# Mutating a nanobody against YtkD

YtkD is an 8-oxo-dGTP diphosphatase from Bacillota bacteria. The site in question spans a short loop near its N-terminus, neighbouring strands and the C-terminal helix.

Target: MLEVKFYDSVDDSLLKFAVIVSQSNGKWVFCKHKERDTYEVPGGHREAGESILETAKRELQEETGAIRFDMKPLCVYSVTGKTRVNDTGEESLGLLCYAEITEFATELHSEMEKIVLLGELPEEWTYPLIQPKLIEKYLQMKNTIDFRLRA

Starting nanobody: QVQLVESGGGLVQAGGSLRLSCAASGNIAIMHVMGWYRQTPGSQRELVATINGYFGDPAGNTNYVDSVKGRFTISGDNAKNTVYLQMSSLKPEDTAVYYCNLRQYYVVEGKEKDYWGQGTQVTVSS

Predicted complex (target, then binder):
């Protein structure tokens, strides 16, 4: 019984992780695990002493190699229910962000199984009950954002 | 529920500078855009500059109308819930009432709401 909810905001101290829906040059940016043949949205858990925005920036850079990007926080989301990463099943809160990545690290050593750029959304998700919902929420909000720049 | 308080307007000679401030208080959603609009008598209020997200790469978080690019800079201070408009190389045609705007998107209700300041007069003399 897994549930995903969205919130407009919460106290920063409650935010445990950040997840960043990412695009580059019209393509989606996902992480692909070396050991699993599934895709996931870049993100990760907050470290001690970080603000949630610092977490979002660090995780994007670490997981995708992004050097130059525009990042916008979107909303809070929660997951309730037992999973491999939520042993108690208690509600856990995170920041959902969007990023447009314009430059990746130029290192020749690339963990190609770490990131992929896709023209279309994948079918095989690491978290199939969660991450498609995050993409859908971004798409709903993206259209609304575009209508805000008017006189 | 949300209040916007503008400051920093006034009279300045052409070529001069002013810095506008807008302090926001109340329930501010994660997803919001703040900006400055301006209006002269008999005209529609026009967009000047916007800012969304107050971290990371400012180039991706700001936007300007062409007539102020290179002269005006919008910035934010998240600790103070405040945005600024630094206006430089001012021209008589920049004379207007400047309004702060905050637009929020409430994810739970799926609704937008605008908040406006009272306006601050900027007068640029030749």
């Amino acid at each position: 019984m897994l549930e995903v909810k969205f919130y407009d905001s919460v106290d920063d101290s409650l935010l445990k992780f950040a997840v960043i829906v990412s695009q580059s040059n019209g393509k989606w940016v996902f992480c692909k695990h070396k050991e699993r043949d599934t895709y996931e949205v870049p993100g990760g858990h907050r470290e001690a002493g970080e603000s949630i925005l610092e977490t979002a920036k660090r995780e994007l850079q670490e997981e995708t190699g992004a050097i130059r990007f525009d990042m916008k926080p979107l909303c809070v989301y929660s997951v309730t229910g037992k999973t491999r990463v939520n042993d108690t099943g208690e509600e856990s809160l995170g920041l959902l962000c969007y990023a447009e990545i314009t430059e990746f690290a130029t290192e020749l050593h690339s963990e190609m199984e770490k990131i992929v750029l896709l023209g279309e959304l994948p079918e095989e998700w690491t978290y199939p009950l969660i991450q498609p919902k995050l993409i859908e929420k971004y798409l709903q909000m993206k259209n609304t954002i575009d209508f805000r720049l008017r006189a | 529920q949300v209040q916007l308080v503008e400051s920093g307007g006034g009279l300045v000679q052409a070529g001069g500078s002013l810095r506008l401030s807008c302090a926001a208080s109340g329930n501010i959603a994660i997803m919001h855009v703040m900006g400055w609009y301006r209006q002269t008598p008999g005209s529609q209020r026009e967009l000047v500059a916007t800012i969304n997200g107050y971290f990371g790469d400012p180039a991706g978080n700001t936007n300007y109308v062409d007539s102020v690019k290179g002269r005006f800079t919008i910035s934010g201070d998240n600790a103070k819930n405040t945005v600024y408009l630094q206006m430089s190389s001012l021209k008589p045609e920049d004379t207007a009432v400047y309004y702060c705007n905050l637009r929020q998107y409430y994810v739970v209700e799926g609704k937008e709401k605008d908040y406006w300041g009272q306006g601050t007069q900027v007068t640029v003399s030749s």

Numbering runs sequentially along each chain, with no antibody scheme. All structures and outcomes here are computed, with each mutation's effect inferred from a modelled complex rather than measured.

Initially, the binder's CDR1 lies against target D8, S9 and the P73–C75 strand, CDR2 reaches target L53 and K72, and CDR3 spans target D8 and the helix. Each candidate is built from and compared with the best so far, the working design. Mutations always refer to the binder, and when several arrive together they share the outcome.

## M31→I and R103→E

For M31→I with R103→E, predicted binding is lower. In CDR1, M31 rests on target L74, M141 and I145, whereas the shorter isoleucine keeps L74 and trades the others for L149. In CDR3, E103 gains a salt bridge to target R150, but the binder shifts and its Y105 leaves the helix. The lost packing may outweigh the new charge pair.

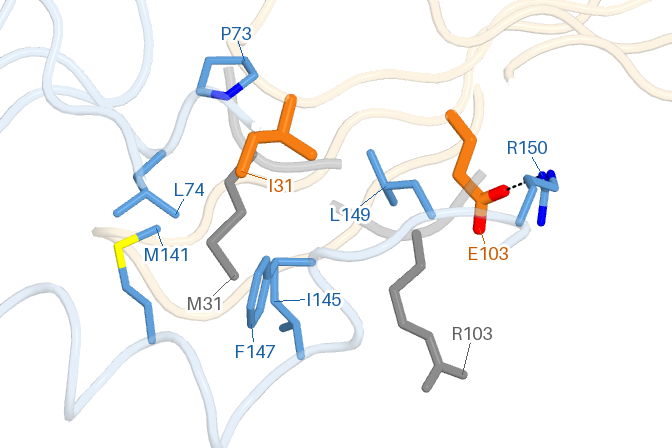
M31→I and R103→E near target L74, M141 and R150, with old side chains gray, new ones orange and target residues blue. Only one of the repeated predictions is pictured each time, with dashes for its possible hydrogen bonds; the discussion ignores those that don't recur across predictions.

## I28→S, Y105→Q and E112→H

The predicted verdict on I28→S, Y105→Q and E112→H is a greatly impaired binder. Beforehand, I28 grazes target S9, Y105 covers target M141 and T144, and E112 also meets T144. The candidate cannot be placed reliably, so there are no new contacts to explain the drop.

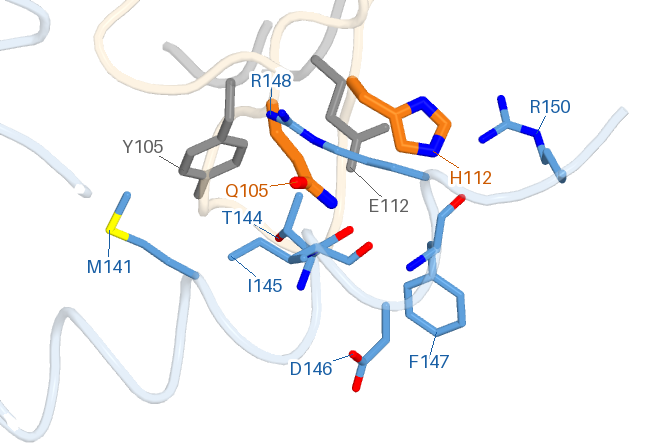
Y105→Q and E112→H, laid onto the earlier pose, near target M141 and T144.

## V33→D, D57→W and Y105→L

The V33→D, D57→W and Y105→L candidate may well bind as tightly as the working design, the model suggests. Position 33 leaves target R148, and L105 gives up target M141 and T144. Meanwhile the pose moves, and the large CDR2 tryptophan finds target L53, M71 and P73. Gains and losses plausibly cancel, and the starting sequence stays.

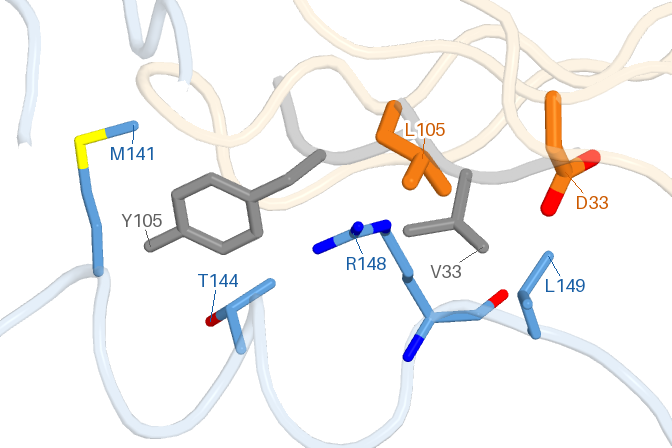
Y105→L and V33→D near target M141, T144, R148 and L149.

## R103→Y, Y106→R and G110→D

R103→Y, Y106→R and G110→D are together expected to raise affinity. R103 only brushes the target, while tyrosine lays its ring against target R148 and L149. R106 keeps the old contact with target D8 and adds a salt bridge, and D110 hydrogen-bonds to target Q140 where glycine had no lasting contact. With a shifted pose, CDR3 seems better matched to both the acidic loop and the helix. All three mutations carry forward.

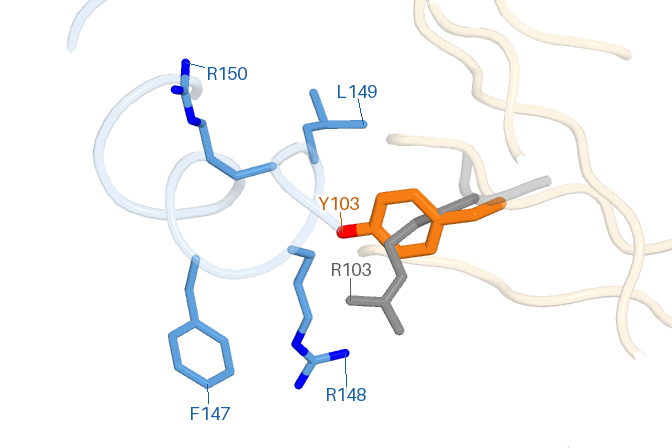
R103→Y near target F147, R148, L149 and R150.

## V33→F, D110→Y and E112→Y

With V33→F, D110→Y and E112→Y, computed binding falls. F33 simply meets target L149, as valine does. The tyrosines lie on the helix but forfeit D110's hydrogen bond to target Q140 and E112's salt bridge to target R148. Extra ring surface appears to be a poor exchange for these polar links.

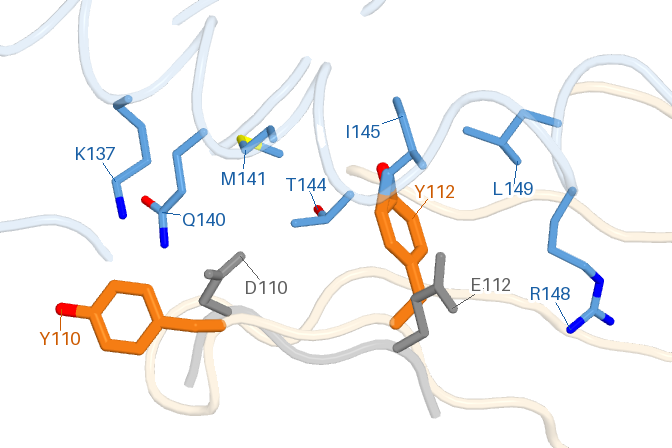
E112→Y and D110→Y near target Q140, T144 and R148.

## A29→Q, N52→G and Y54→D

A29→Q, N52→G and Y54→D yield a predicted weaker binder. Q29 settles against target D8, and position 52 stays marginal. Y54's contact with target P73 gives way to a backbone hydrogen bond with target K72. As the binder moves, its I28 and I30 lose their backbone bonds to target S9 and D8, a likely cost.

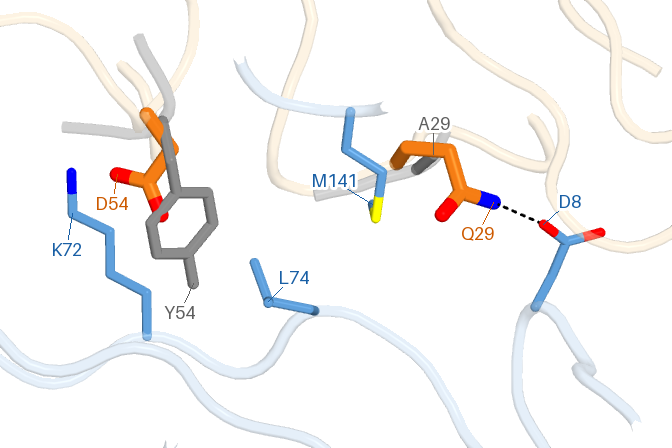
Y54→D and A29→Q near target K72 and D8, with the old binder laid onto the new pose.

## V33→I, N52→E and V108→T

The V33→I, N52→E and V108→T candidate may well bind more tightly, by prediction. I33 loses touch with target L149, but E52 forms a salt bridge with target K72 that neutral asparagine cannot. T108, valine's size but bearing a hydroxyl, turns a glancing contact into side-chain and backbone hydrogen bonds with target D8. These polar gains probably matter most, and this becomes the working design.

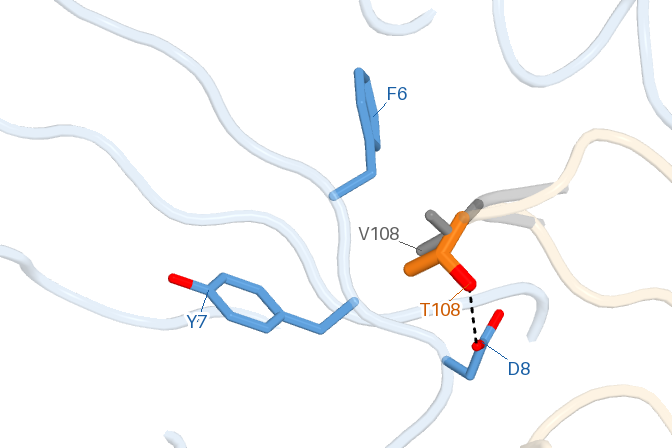
V108→T near target F6, Y7 and D8.

## D57→A and Y103→T

D57→A with Y103→T is expected to lower affinity. A57 touches target P73 in place of L53 and loses the salt bridge to target K57. Threonine falls short of target I145 and R148, which Y103's ring covers. Uncovering this part of the helix is a plausible cause.

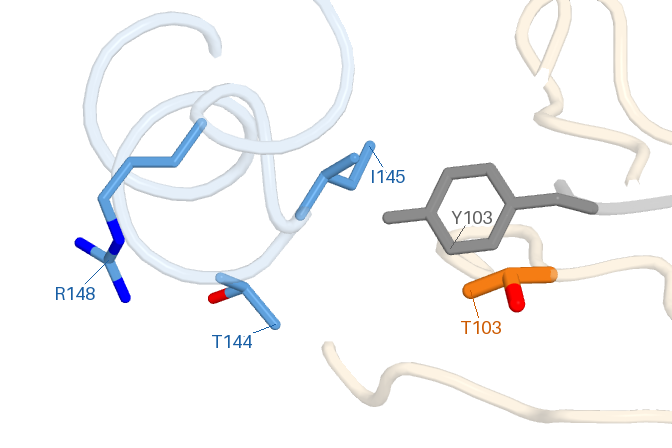
Y103→T near target T144, I145 and R148.

## F55→L, N101→S and V107→D

For F55→L, N101→S and V107→D, modelled binding is far lower. Positions 55 and 101 lose only faint contacts. V107, however, nestles among target F6, Y7, D8, C75, K137 and M141. Aspartate pairs with K137 but surrenders that packing and puts a negative charge beside D8, while the binder's T108 lets go of D8. Charge in this largely nonpolar niche is the likeliest problem.

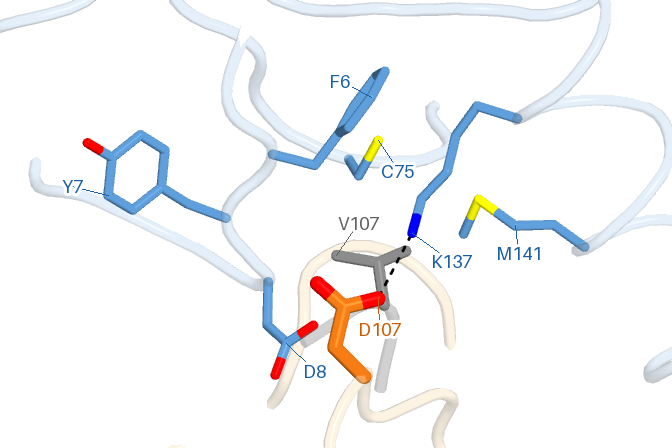
V107→D among target F6, Y7, D8, C75, K137 and M141.

## Y103→F, R106→G and V107→I

The computed verdict on Y103→F, R106→G and V107→I is an impaired binder. F103 preserves the helix contacts, but G106 abandons the salt bridge to target D8. Despite its extra carbon, I107 no longer meets target Y7, K137 or M141. The binder's T108 also loses its bonds to D8, suggesting a looser hold on the loop.

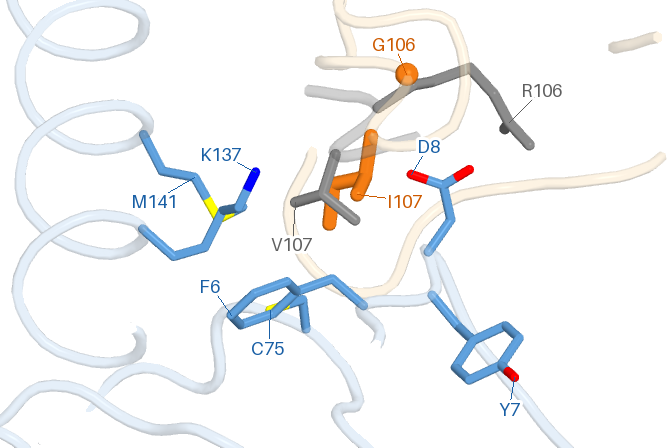
V107→I and R106→G near target D8, C75, K137 and M141.

## I33→F, Y54→E and D114→P

The I33→F, Y54→E and D114→P candidate is modelled as likely to bind far less tightly. The pose changes, and F33 reaches target R148 and L149. However, E54 leaves target K72 and P73, and P114 removes CDR3's salt bridge to R148. Proline also constrains the backbone, which may add to the loss.

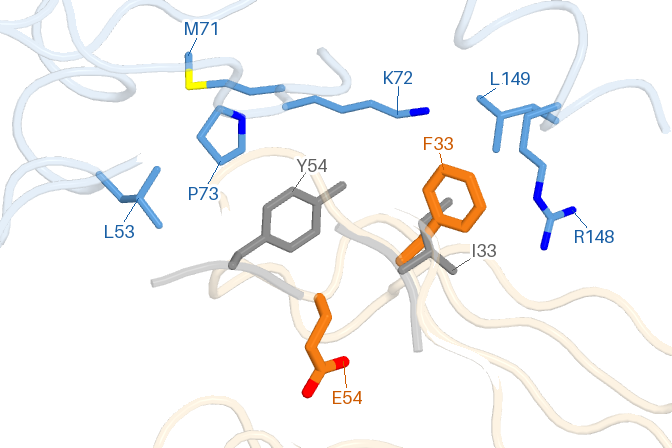
I33→F and Y54→E near target K72, P73, R148 and L149.

## I33→T and G56→K

I33→T with G56→K is expected to leave affinity about the same. T33 gains a hydrogen bond to the backbone of target R148, while position 56 makes no lasting contact either way. The binder's M31 slips off target M141, perhaps offsetting the gain. Neither mutation is kept.

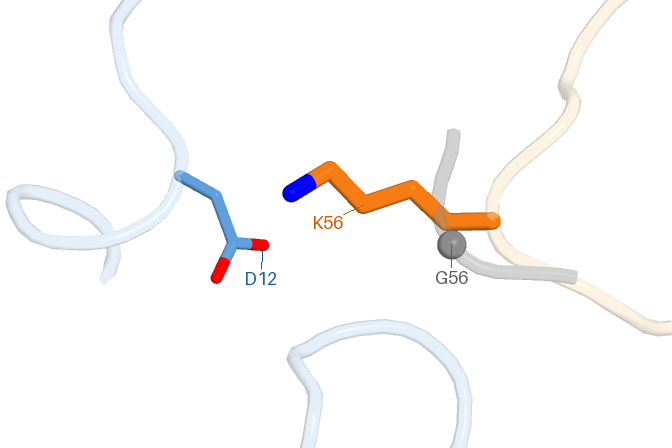
G56→K with target D12.

## I30→G, I33→L and R106→P

With I30→G, I33→L and R106→P, predicted binding drops. I30 bonds backbone to backbone with target D8 and lies across target S9, P73, L74 and C75, whereas glycine keeps almost none of this. P106 also leaves D8, and the pose moves. L33's new contact with target L149 apparently cannot compensate.

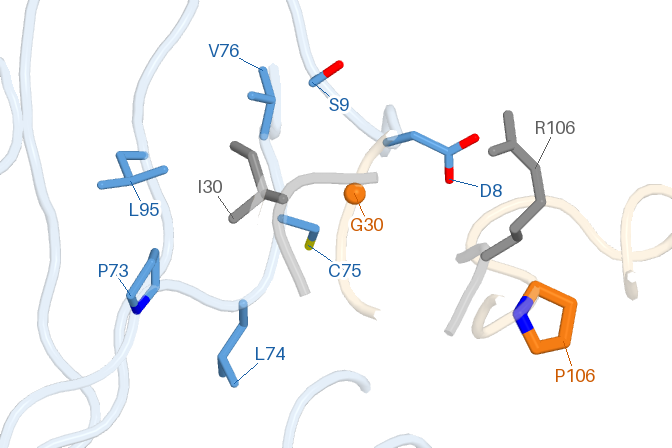
I30→G and R106→P near target D8, S9 and P73–C75.

## Y54→Q and T108→N

Y54→Q and T108→N give a predicted poorer binder. Glutamine does not replace the ring's contact with target K72 and P73. N108 bonds to the backbone of target F6 instead of D8, a reminder that polar side chains of different shape can choose different partners.

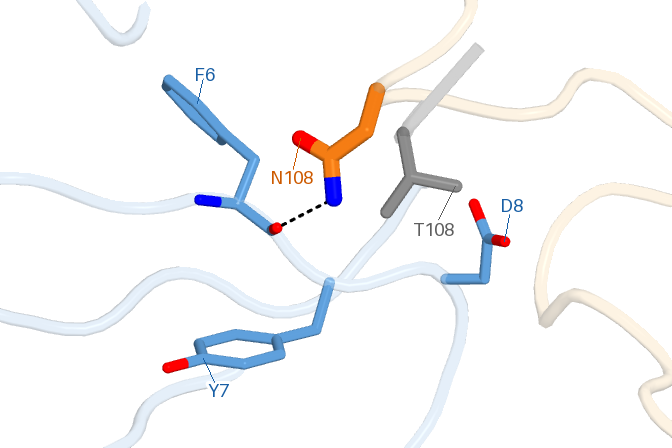
T108→N near target F6, Y7 and D8.

## I30→F, Y105→F and R106→E

The I30→F, Y105→F and R106→E candidate may well bind less tightly, according to the model. F30 keeps the strand packing and adds target L95, but loses the backbone bond to target D8. F105 exchanges target M141 and I145 for Q140. E106 replaces D8's positive partner with a like charge, which probably contributes.

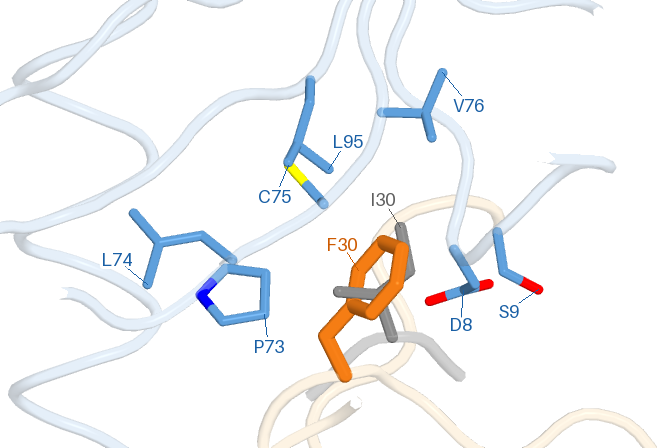
I30→F near target D8, P73–C75 and L95.

## F55→L and D57→Q

F55→L with D57→Q is expected to raise affinity. L55 skims target S9, much as F55 skims target L53. Q57 gives up the salt bridge to target K57 but touches both L53 and P73, where a longer, neutral side chain may fit better. The binder's N101 gains a hydrogen bond to target R148, while its T108 loses some hold on target D8, so the contacts only partly explain the result. Both mutations carry forward.

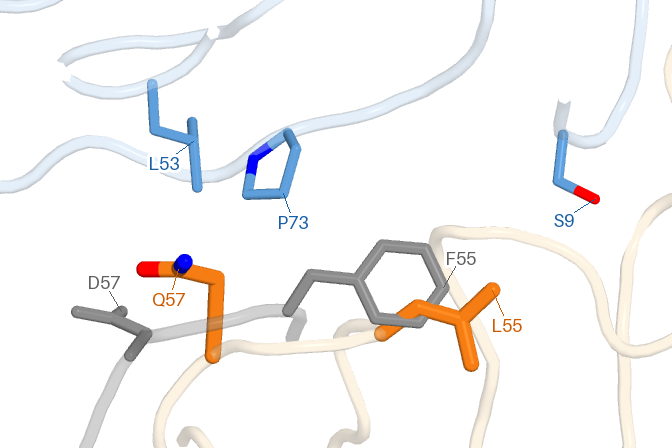
D57→Q and F55→L near target S9, L53 and P73, with the old binder laid onto the new pose.

## N27→G, Y54→Q and L55→P

For N27→G, Y54→Q and L55→P, computed binding is lower. G27 loses a faint contact with target S9, while P55 gains target I52, L53, P73 and L95. Yet Q54 trades target K72 and P73 for L53, and the binder's Y37 and N101 lose their hydrogen bonds to target R148. These losses seem to outweigh the added packing.

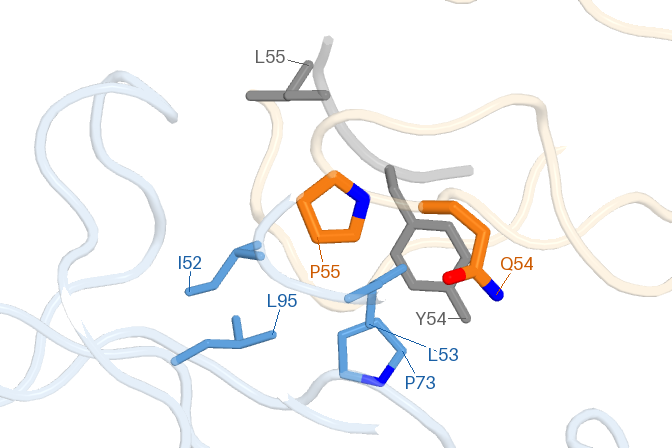
L55→P and Y54→Q near target I52, L53, P73 and L95, with the old binder laid onto the new pose.

## The resulting design

The best design carries V33→I, N52→E, F55→L, D57→Q, R103→Y, Y106→R, V108→T and G110→D. It is predicted to bind far better than the start, with a confidently modelled interface.

Final nanobody: QVQLVESGGGLVQAGGSLRLSCAASGNIAIMHIMGWYRQTPGSQRELVATIEGYLGQPAGNTNYVDSVKGRFTISGDNAKNTVYLQMSSLKPEDTAVYYCNLYQYRVTEDKEKDYWGQGTQVTVSS

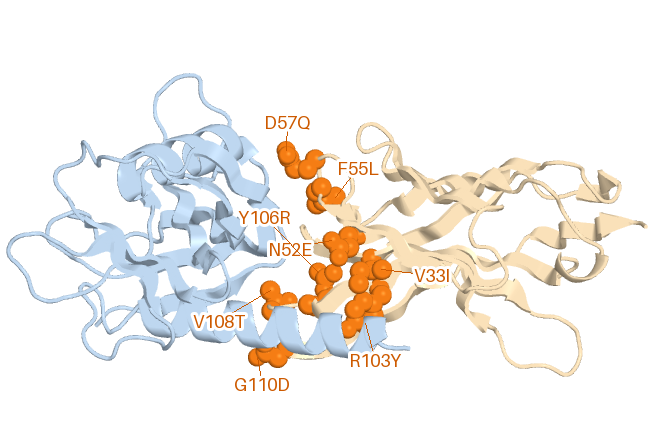
The final complex, with the target pale blue, the binder pale orange and side chains that differ from the start as orange spheres.

## What this target wants

The predictions favor surrounding target D8 with backbone bonds from binder I30 and V107, a positive charge at 106 and a hydroxyl at 108. They also favor branched nonpolar side chains, with I30 on the target's P73–C75 strand and compact V107 beside target F6 and M141.

Along the helix, the preferred binder has tyrosines at 103 and 105 and acids at 110, 112 and 114, with D110 finally pairing with target K137 and D114 with target R148. In CDR2, the predictions favor E52 opposite target K72, Y54 over P73 and neutral Q57 against L53. Binder position 33 appears more tolerant, although neither candidate with phenylalanine there fares well.

The predictions argue against acids at binder 106 or 107, glycine at 30, proline at 106 or 114, and losing the ring at 54. Because these mutations come in groups, each preference is an inference, but new contacts rarely seem to repay a weakened hold on both target D8 and the helix.